# Mutating a nanobody against a Streptomyces M41 peptidase

The binder covers a patch of a Streptomyces family M41 peptidase where a helix ends and runs into a loop. This patch offers exposed backbone groups and small hydrophobic surfaces, with arginines nearby. The binder is a 115-residue nanobody.

Target: MSLRSTAEHEAAHAVVARHYRVPVHEVWVDPRTLAGRTECAKTSLQQTAVILAAGDLWCRELSALPYEDRACSDLRRFERDHGFQQLWHVEREARRILTQHREAVLGFAARLVREQHIVLTRSRAA

Starting nanobody: QVQLVESGGALVQPGGSLRLSCAASGFSLSGYNVRWYRQAPGKEREWVAGMTKIDGSTSYEDSVKGRFTISRDDARNTVYLQMNSLKPEDTAVYYCNVFIGRQYWGQGTQVTVSS

The predicted pose of the binder on its target:
């Protein structure tokens, strides 16, 4: 696991959220622990599932960086909490969106490695 | 039936070159990301290089950048690892890997760099 891999994972969540016009409030990565987070506004159950699937799917299928199965999948946690069963169409949709926006994922991940904590919406400056 | 078979491992001198092959059967290699890993005795398996299916983009572990090159021959359903300027620390069993619903590994090929 590397900081870049964590950053790409979080960037994938953020890019899918923005595809759906779901506001992304903040995104961060921690170079010490290699943890990260993408915080978004609430949206429909289906869009939430696709946003949650994006991180692991990107790292598994769309990145040349090493892939490590995370101990706790974002989508699996969502399915457990809400009774939504994971369907192959959720991953198919995430794959479609991430493929379309590949440059955006890579660009945002690079920014996230540099800045480590990005606050996007609800800024006082806006 | 998904199978990966690595070959091309050998004993070589420091500074030498070697090309590893990973022949795939039971699936089309061009449809999947492919990665090379290596494992030295007593150590954990470590990532070496990867190539994406989508556009052929590559990435390399820092210690091999500029020395190793991953490539693919779709007609032969084979992925390669060209290893130049080999060092003793490159000594390991080398594995290729794909994910198709689960991880698939080959049996590995031994590379030994020694004078």
């Amino acid at each position: 696991m590397s900081l870049r891999s964590t950053a790409e994972h979080e960037a994938a969540h953020a890019v899918v959220a923005r595809h759906y016009r779901v506001p992304v409030h903040e995104v961060w990565v921690d170079p010490r622990t290699l943890a990260g987070r993408t915080e978004c506004a609430k949206t429909s159950l289906q869009q939430t599932a696709v946003i949650l699937a994006a991180g692991d799917l990107w790292c598994r299928e769309l990145s040349a960086l090493p892939y490590e199965d995370r101990a706790c999948s974002d989508l699996r946690r969502f399915e457990r909490d809400h009774g939504f069963q994971q369907l192959w169409h959720v991953e198919r949709e995430a794959r479609r969106i991430l493929t379309q926006h590949r440059e955006a994922v890579l660009g945002f991940a690079a920014r996230l490695v540099r800045e480590q904590h990005i606050v996007l919406t609800r800024s006082r400056a806006a | 039936q998904v199978q990966l078979v690595e070959s091309g491992g050998a004993l070589v001198q420091p500074g030498g070159s070697l090309r590893l092959s990973c022949a795939a059967s039971g699936f089309s290699l061009s449809g999947y990301n492919v990665r090379w890993y290596r494992q030295a005795p007593g150590k954990e398996r470590e990532w070496v290089a990867g190539m994406t299916k989508i556009d052929g983009s590559t990435s390399y572990e820092d210690s091999v950048k500029g020395r190793f090159t991953i490539s693919r021959d779709d007609a032969r359903n084979t992925v390669y690892l060209q290893m130049n300027s080999l060092k003793p620390e490159d000594t390991a069993v080398y594995y290729c890997n794909v994910f198709i619903g689960r991880q698939y590994w080959g049996q590995g090929t031994q590379v030994t760099v020694s004078s």

Numbering is sequential along each chain and follows no antibody scheme. All structures and outcomes here come from computation, and none from experiment.

Initially, binder Asn33 and Arg35 in CDR1 hydrogen-bond to the target backbone between Cys59 and Leu65. Framework Trp47 rests on target Leu65 and Pro66, CDR2 Asp55 forms a salt bridge with target Arg102, and CDR3 Phe99 lies against target Arg60 and Tyr67. Each trial mutates the incumbent, the best design so far, and is compared with it.

## Trial 1: Q103E

Q103E in CDR3 is predicted to be deleterious. Binder Gln103 only grazes target Tyr67, yet the variant has no reliable pose. Repulsion from target Glu68 and Asp69 is a possible cause. The starting design stays.

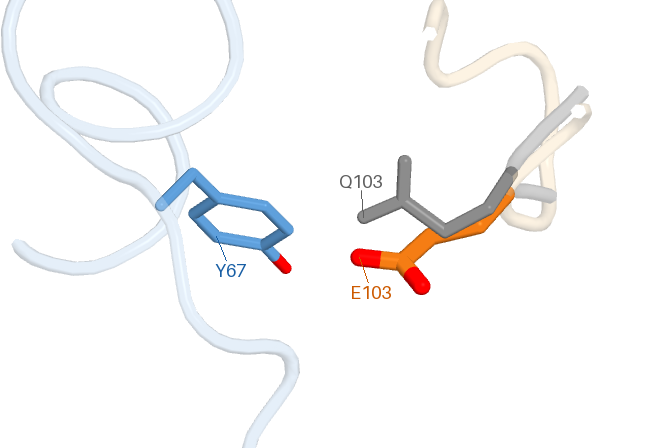
Q103E near target Tyr67, with the old side chain gray, the new one orange and target residues blue. Each close-up shows one of several predicted models, with close polar atoms joined by dashes; the description keeps to bonds found in a majority of the models.

## Trial 2: N33G, K53I

N33G with K53I is computed to be unfavorable and is discarded. Binder Asn33 bonds to the backbone of target Glu61 and Ser63, while CDR2 Lys53 sits near the like-charged target Arg95. No dependable pose emerges. Losing the asparagine's bonds may outweigh any relief of repulsion, but the effects cannot be separated.

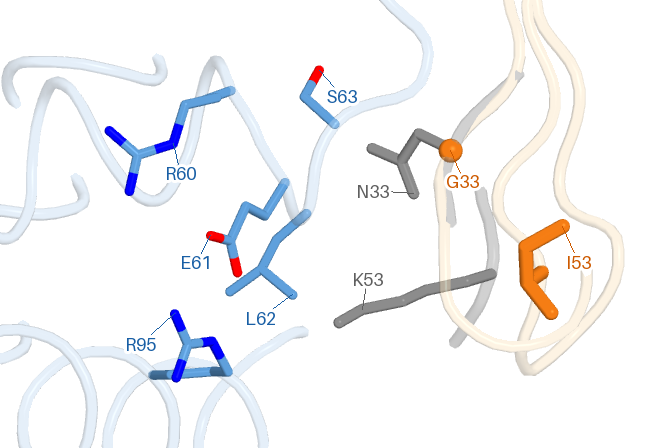
N33G and K53I, overlaid on the earlier pose near target Glu61, Ser63 and Arg95.

## Trial 3: N33T, F99W

Together, N33T and F99W are predicted to be beneficial, and the variant becomes the incumbent. Binder Thr33 keeps the bond to target Glu61 but loses the one to Ser63. Binder Trp99 lies against target Arg60, without the phenylalanine's Tyr67 contact. A larger ring may suit arginine's flat guanidinium, but the contacts do not explain the gain, and neither mutation can be credited alone.

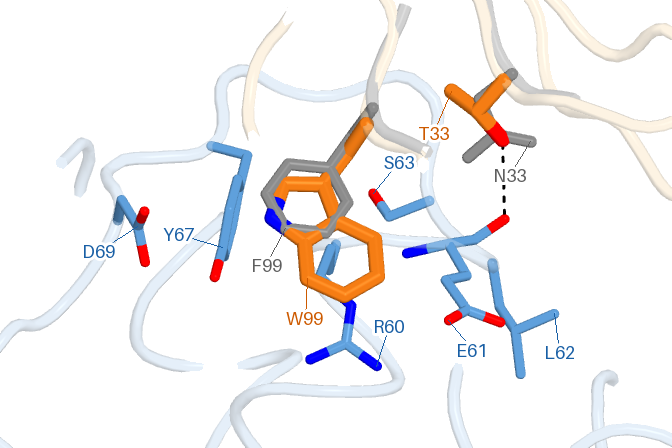
N33T and F99W beside target Arg60, Glu61, Ser63 and Tyr67.

## Trial 4: R35G, S57T, T58V

The combination of R35G, S57T and T58V is computed to be strongly unfavorable. Binder Arg35 bonds to the backbone of target Cys59, Arg60, Ser63 and Leu65, whereas CDR2 Ser57 and Thr58 merely brush the target. The variant cannot be placed confidently and is dropped. The arginine is the likeliest culprit, since its guanidinium suits the carbonyls exposed where a helix ends.

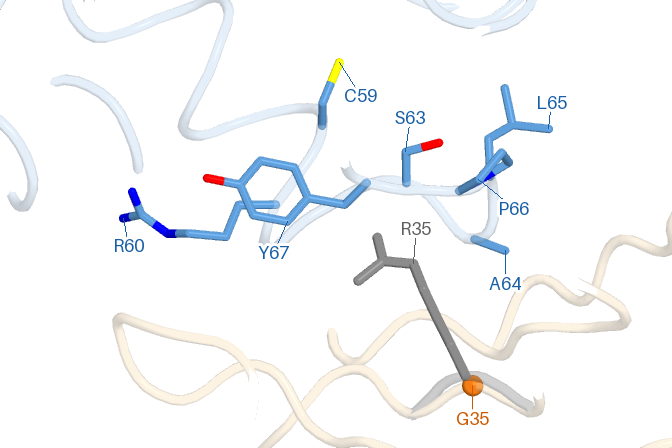
R35G, overlaid on the earlier pose along target Cys59, Arg60 and Ser63 to Tyr67.

## Trial 5: T33N, W99Y, R102G

T33N, W99Y and R102G are jointly predicted to be highly deleterious, so the incumbent stands. Binder Thr33 bonds to target Glu61 and binder Trp99 covers target Arg60, while the binder's own Arg102, in CDR3, has no stable contact. The pose becomes uncertain. Asn33 is tolerated in the starting design, which casts suspicion on the smaller ring or a more flexible CDR3.

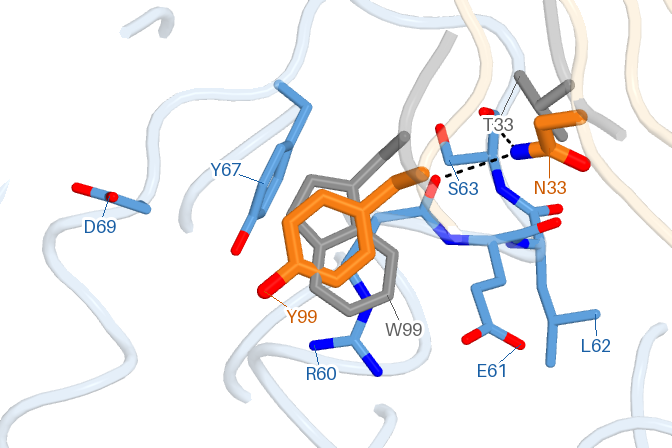
T33N and W99Y near target Arg60, Glu61 and Tyr67.

## Trial 6: G50Y

G50Y in CDR2 is computed to be very unfavorable and is rejected. Binder Gly50 just touches target Ala64, and tyrosine yields no trustworthy pose. There is probably too little room for a ring.

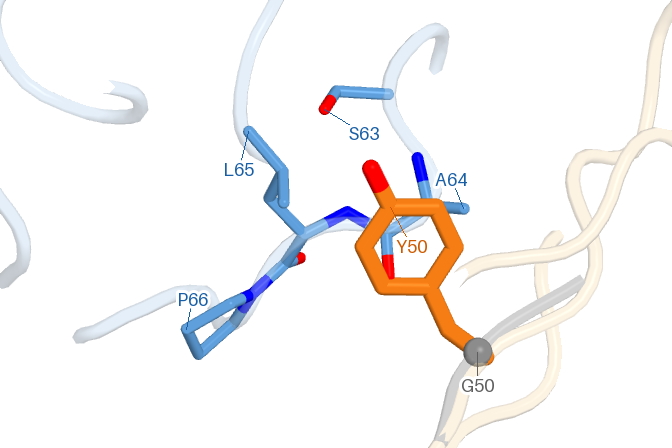
G50Y, overlaid on the earlier pose beside target Ser63 to Pro66.

## Trial 7: W99L

W99L is predicted to be strongly deleterious. Binder Leu99 still meets target Arg60, and both it and binder Arg35 gain contact with target Tyr67. Added contacts thus need not improve a design. Tryptophan stays, perhaps because its broad face covers the arginine better than a branched chain can.

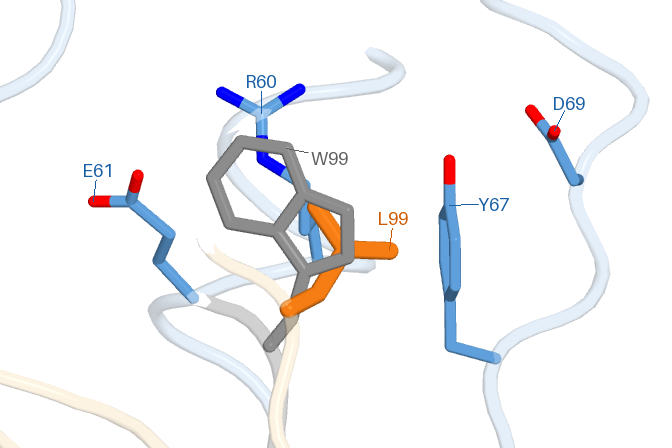
W99L beside target Arg60, Tyr67 and Asp69.

## Trial 8: S59R

S59R in CDR2 is computed to be strongly favorable and is carried forward. Binder Ser59 simply rests on target Ala64. Arginine reaches farther, forming a salt bridge with target Glu8, bonding to the Ser63 backbone and lying against Leu65. These gains appear to outweigh the nearby positive charge of target Arg4. Binder Arg35 gives up its own Ser63 bond and settles against target Ala64 and Leu65.

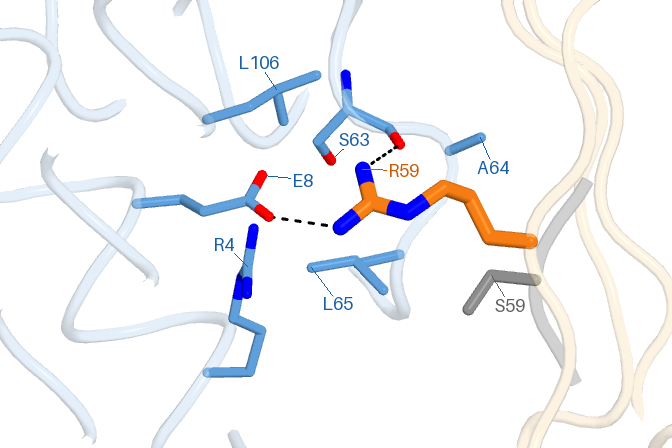
S59R among target Arg4, Glu8, Ser63, Ala64 and Leu65.

## Trial 9: R35F, S57Y

Pairing R35F with S57Y is predicted to be highly deleterious, and neither is kept. Binder Phe35 packs along target Ala64 to Pro66 but cannot make the arginine's backbone bonds. Binder Tyr57 replaces a hydrogen bond to target Arg102 with packing, and binder Thr33 loses its bond to target Glu61. Packing seems a poor substitute for the CDR1 bonds, though neither mutation is isolated.

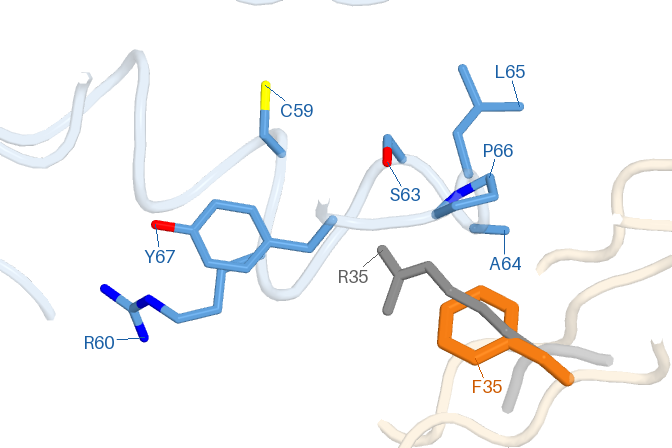
R35F against target Cys59, Arg60 and Ala64 to Pro66.

## Trial 10: R59S, Q103E

R59S plus Q103E is computed to be very unfavorable, leaving the incumbent in place. Binder Ser59 gives up the salt bridge to target Glu8 and returns to Ala64. In the incumbent, binder Gln103 bonds to the backbone of target Tyr67 and touches Asp69, whereas glutamate holds no lasting contact. Trials 1 and 8 suggest that both changes contribute.

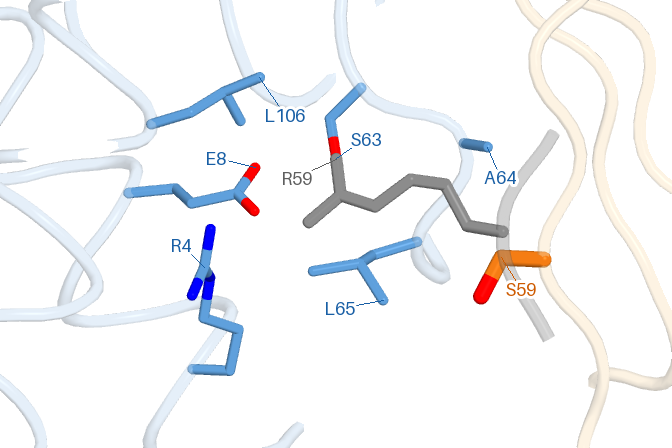
R59S near target Arg4, Glu8 and Ala64.

## Trial 11: T33K, T52S, I54L

The triple mutation T33K, T52S and I54L is predicted to be severely deleterious and is set aside. Binder Thr33 and CDR2 Thr52 bond to the backbone of target Glu61 and Leu62, respectively, and binder Ile54 fits against target Leu62, Thr99 and Arg102. No credible pose remains. Lysine may be too long, though all three mutations remove a β-branched side chain that could matter for fit.

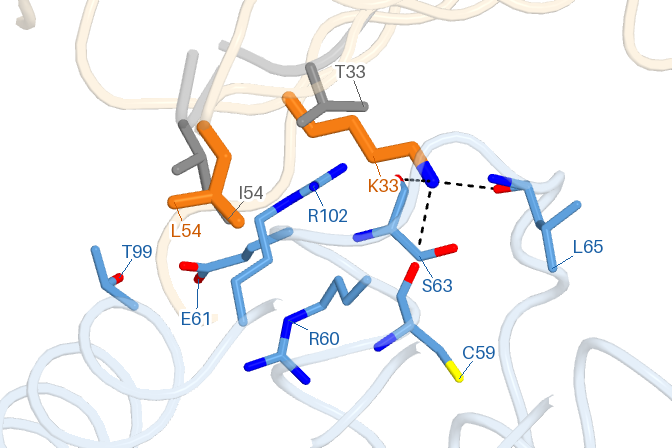
T33K and I54L near target Glu61, Thr99 and Arg102.

## Trial 12: G50R

G50R is computed to be strongly unfavorable, so glycine stays. Its light touch on target Ala64 again gives way to an undefined pose. Tyrosine and arginine differ in chemistry but share bulk, which points to crowding.

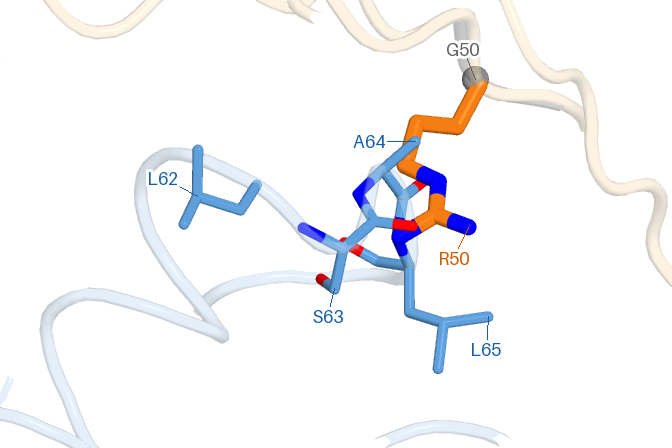
G50R, overlaid on the earlier pose beside target Leu62 to Leu65.

## Trial 13: Q103N

Q103N is predicted to be deleterious and is not adopted. Binder Asn103 loses the glutamine's backbone bond to target Tyr67 and only skims that residue and Asp69. The amide is the same, so the missing methylene probably leaves it short of its partner.

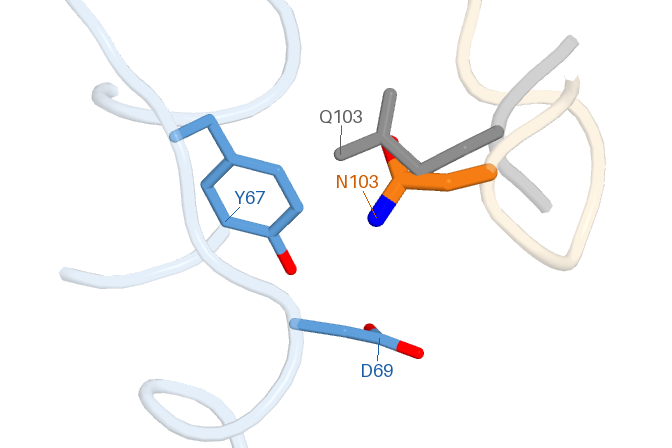
Q103N beside target Tyr67 and Asp69.

## Trial 14: T33W, Q103K

T33W with Q103K is computed to be highly unfavorable, and the incumbent remains. The mutations replace binder residues that bond to the backbone of target Glu61 and Tyr67, and no reliable pose results. Tryptophan may crowd the helix end, and lysine may fit worse than the neutral amide.

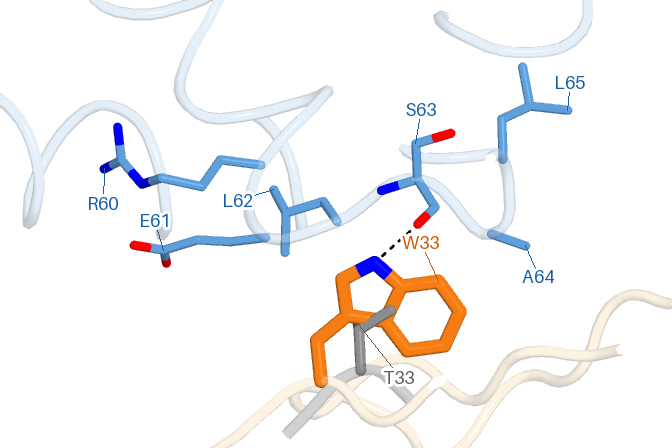
T33W near target Arg60 to Leu65.

## Trial 15: K53F

K53F is predicted to be strongly deleterious and is rejected. In the incumbent, binder Lys53 forms a salt bridge with target Glu61 and touches Leu62. Phenylalanine keeps only the Leu62 contact. In this setting, the bridge appears to be worth more than escaping the charge of target Arg95.

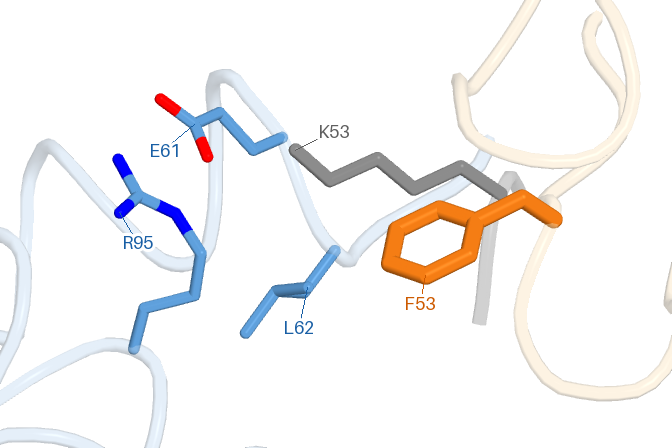
K53F among target Glu61, Leu62 and Arg95.

## Trial 16: T33S, D55G

Combining T33S and D55G is computed to be very unfavorable, and both are discarded. Binder Thr33 bonds to target Glu61 and touches Ala64, while binder Asp55 only grazes target Arg102 in this incumbent. The variant lacks a well-defined pose. Serine retains the hydroxyl, so the lost methyl, the lost charge or a looser CDR2 could be responsible.

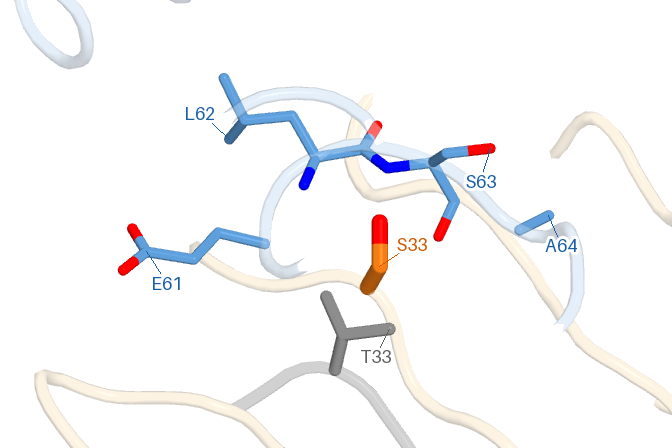
T33S beside target Glu61 to Ala64.

## Trial 17: M51I, K53F, S57F

M51I, K53F and S57F, all in CDR2, are together predicted to be beneficial and are retained. Binder Ile51, like the methionine, hardly meets target Ala64. Binder Phe53 packs against target Glu61 in place of the salt bridge. Binder Phe57 trades serine's hydrogen bond to target Arg102 for packing against both Arg102 and Leu106.

Because K53F alone is computed to be strongly unfavorable, one or both companions must offset or alter its effect. The new aromatic contact at position 57 is a plausible explanation, but no variant isolates it.

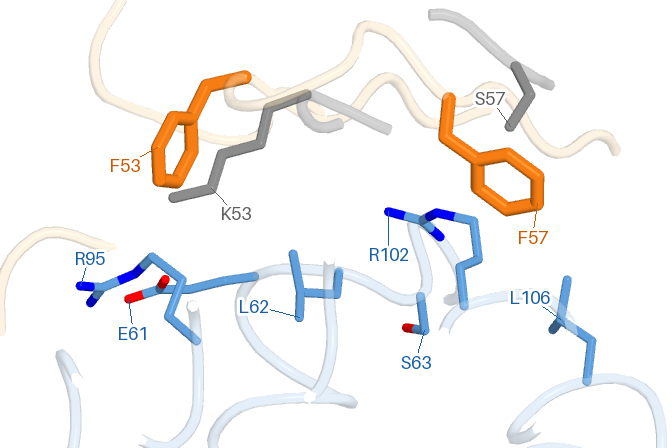
K53F and S57F near target Glu61, Leu62, Arg102 and Leu106.

## The resulting design

The best design overall comes from trial 17 and carries N33T, M51I, K53F, S57F, S59R and F99W. Relative to the start, this set is computed to be strongly favorable, and the interface is modelled with confidence.

Final nanobody: QVQLVESGGALVQPGGSLRLSCAASGFSLSGYTVRWYRQAPGKEREWVAGITFIDGFTRYEDSVKGRFTISRDDARNTVYLQMNSLKPEDTAVYYCNVWIGRQYWGQGTQVTVSS

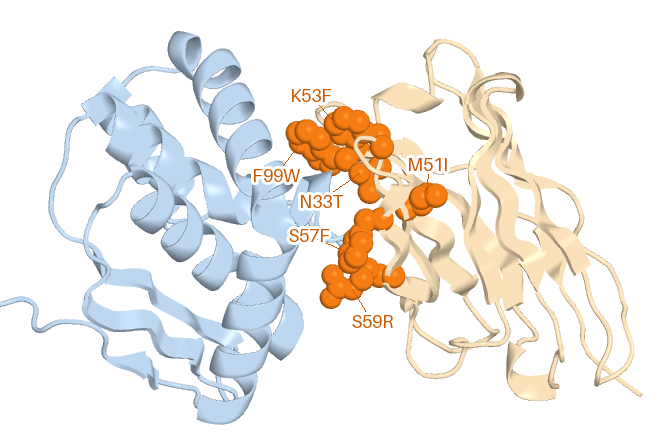
The whole final complex, with the target pale blue, the binder pale orange and side chains that differ from the start as orange spheres.

## What this target wants from a binder

The predictions favor hydrogen bonds to the exposed backbone of the helix end and loop. Binder Arg35 engages target Cys59, Arg60 and Leu65, the compact binder Thr33 engages target Glu61, and binder Gln103 supplies a neutral amide long enough to reach target Tyr67. The clearest single gain is binder Arg59, which spans target Ser63 and Glu8.

Around this polar core, the models favor aromatic packing: binder Trp99 on target Arg60, binder Trp47 on target Leu65 and Pro66 and, within the final CDR2 combination, binder Phe57 on target Arg102 and Leu106. Binder Asp55 adds a complementary charge beside target Arg102.

The predictions argue against bulk at binder position 50, leucine at 99, glutamate or asparagine at 103, and K53F on its own. Replacing Arg35 or putting a large residue at 33 also looks risky, although that evidence comes only from combined mutations.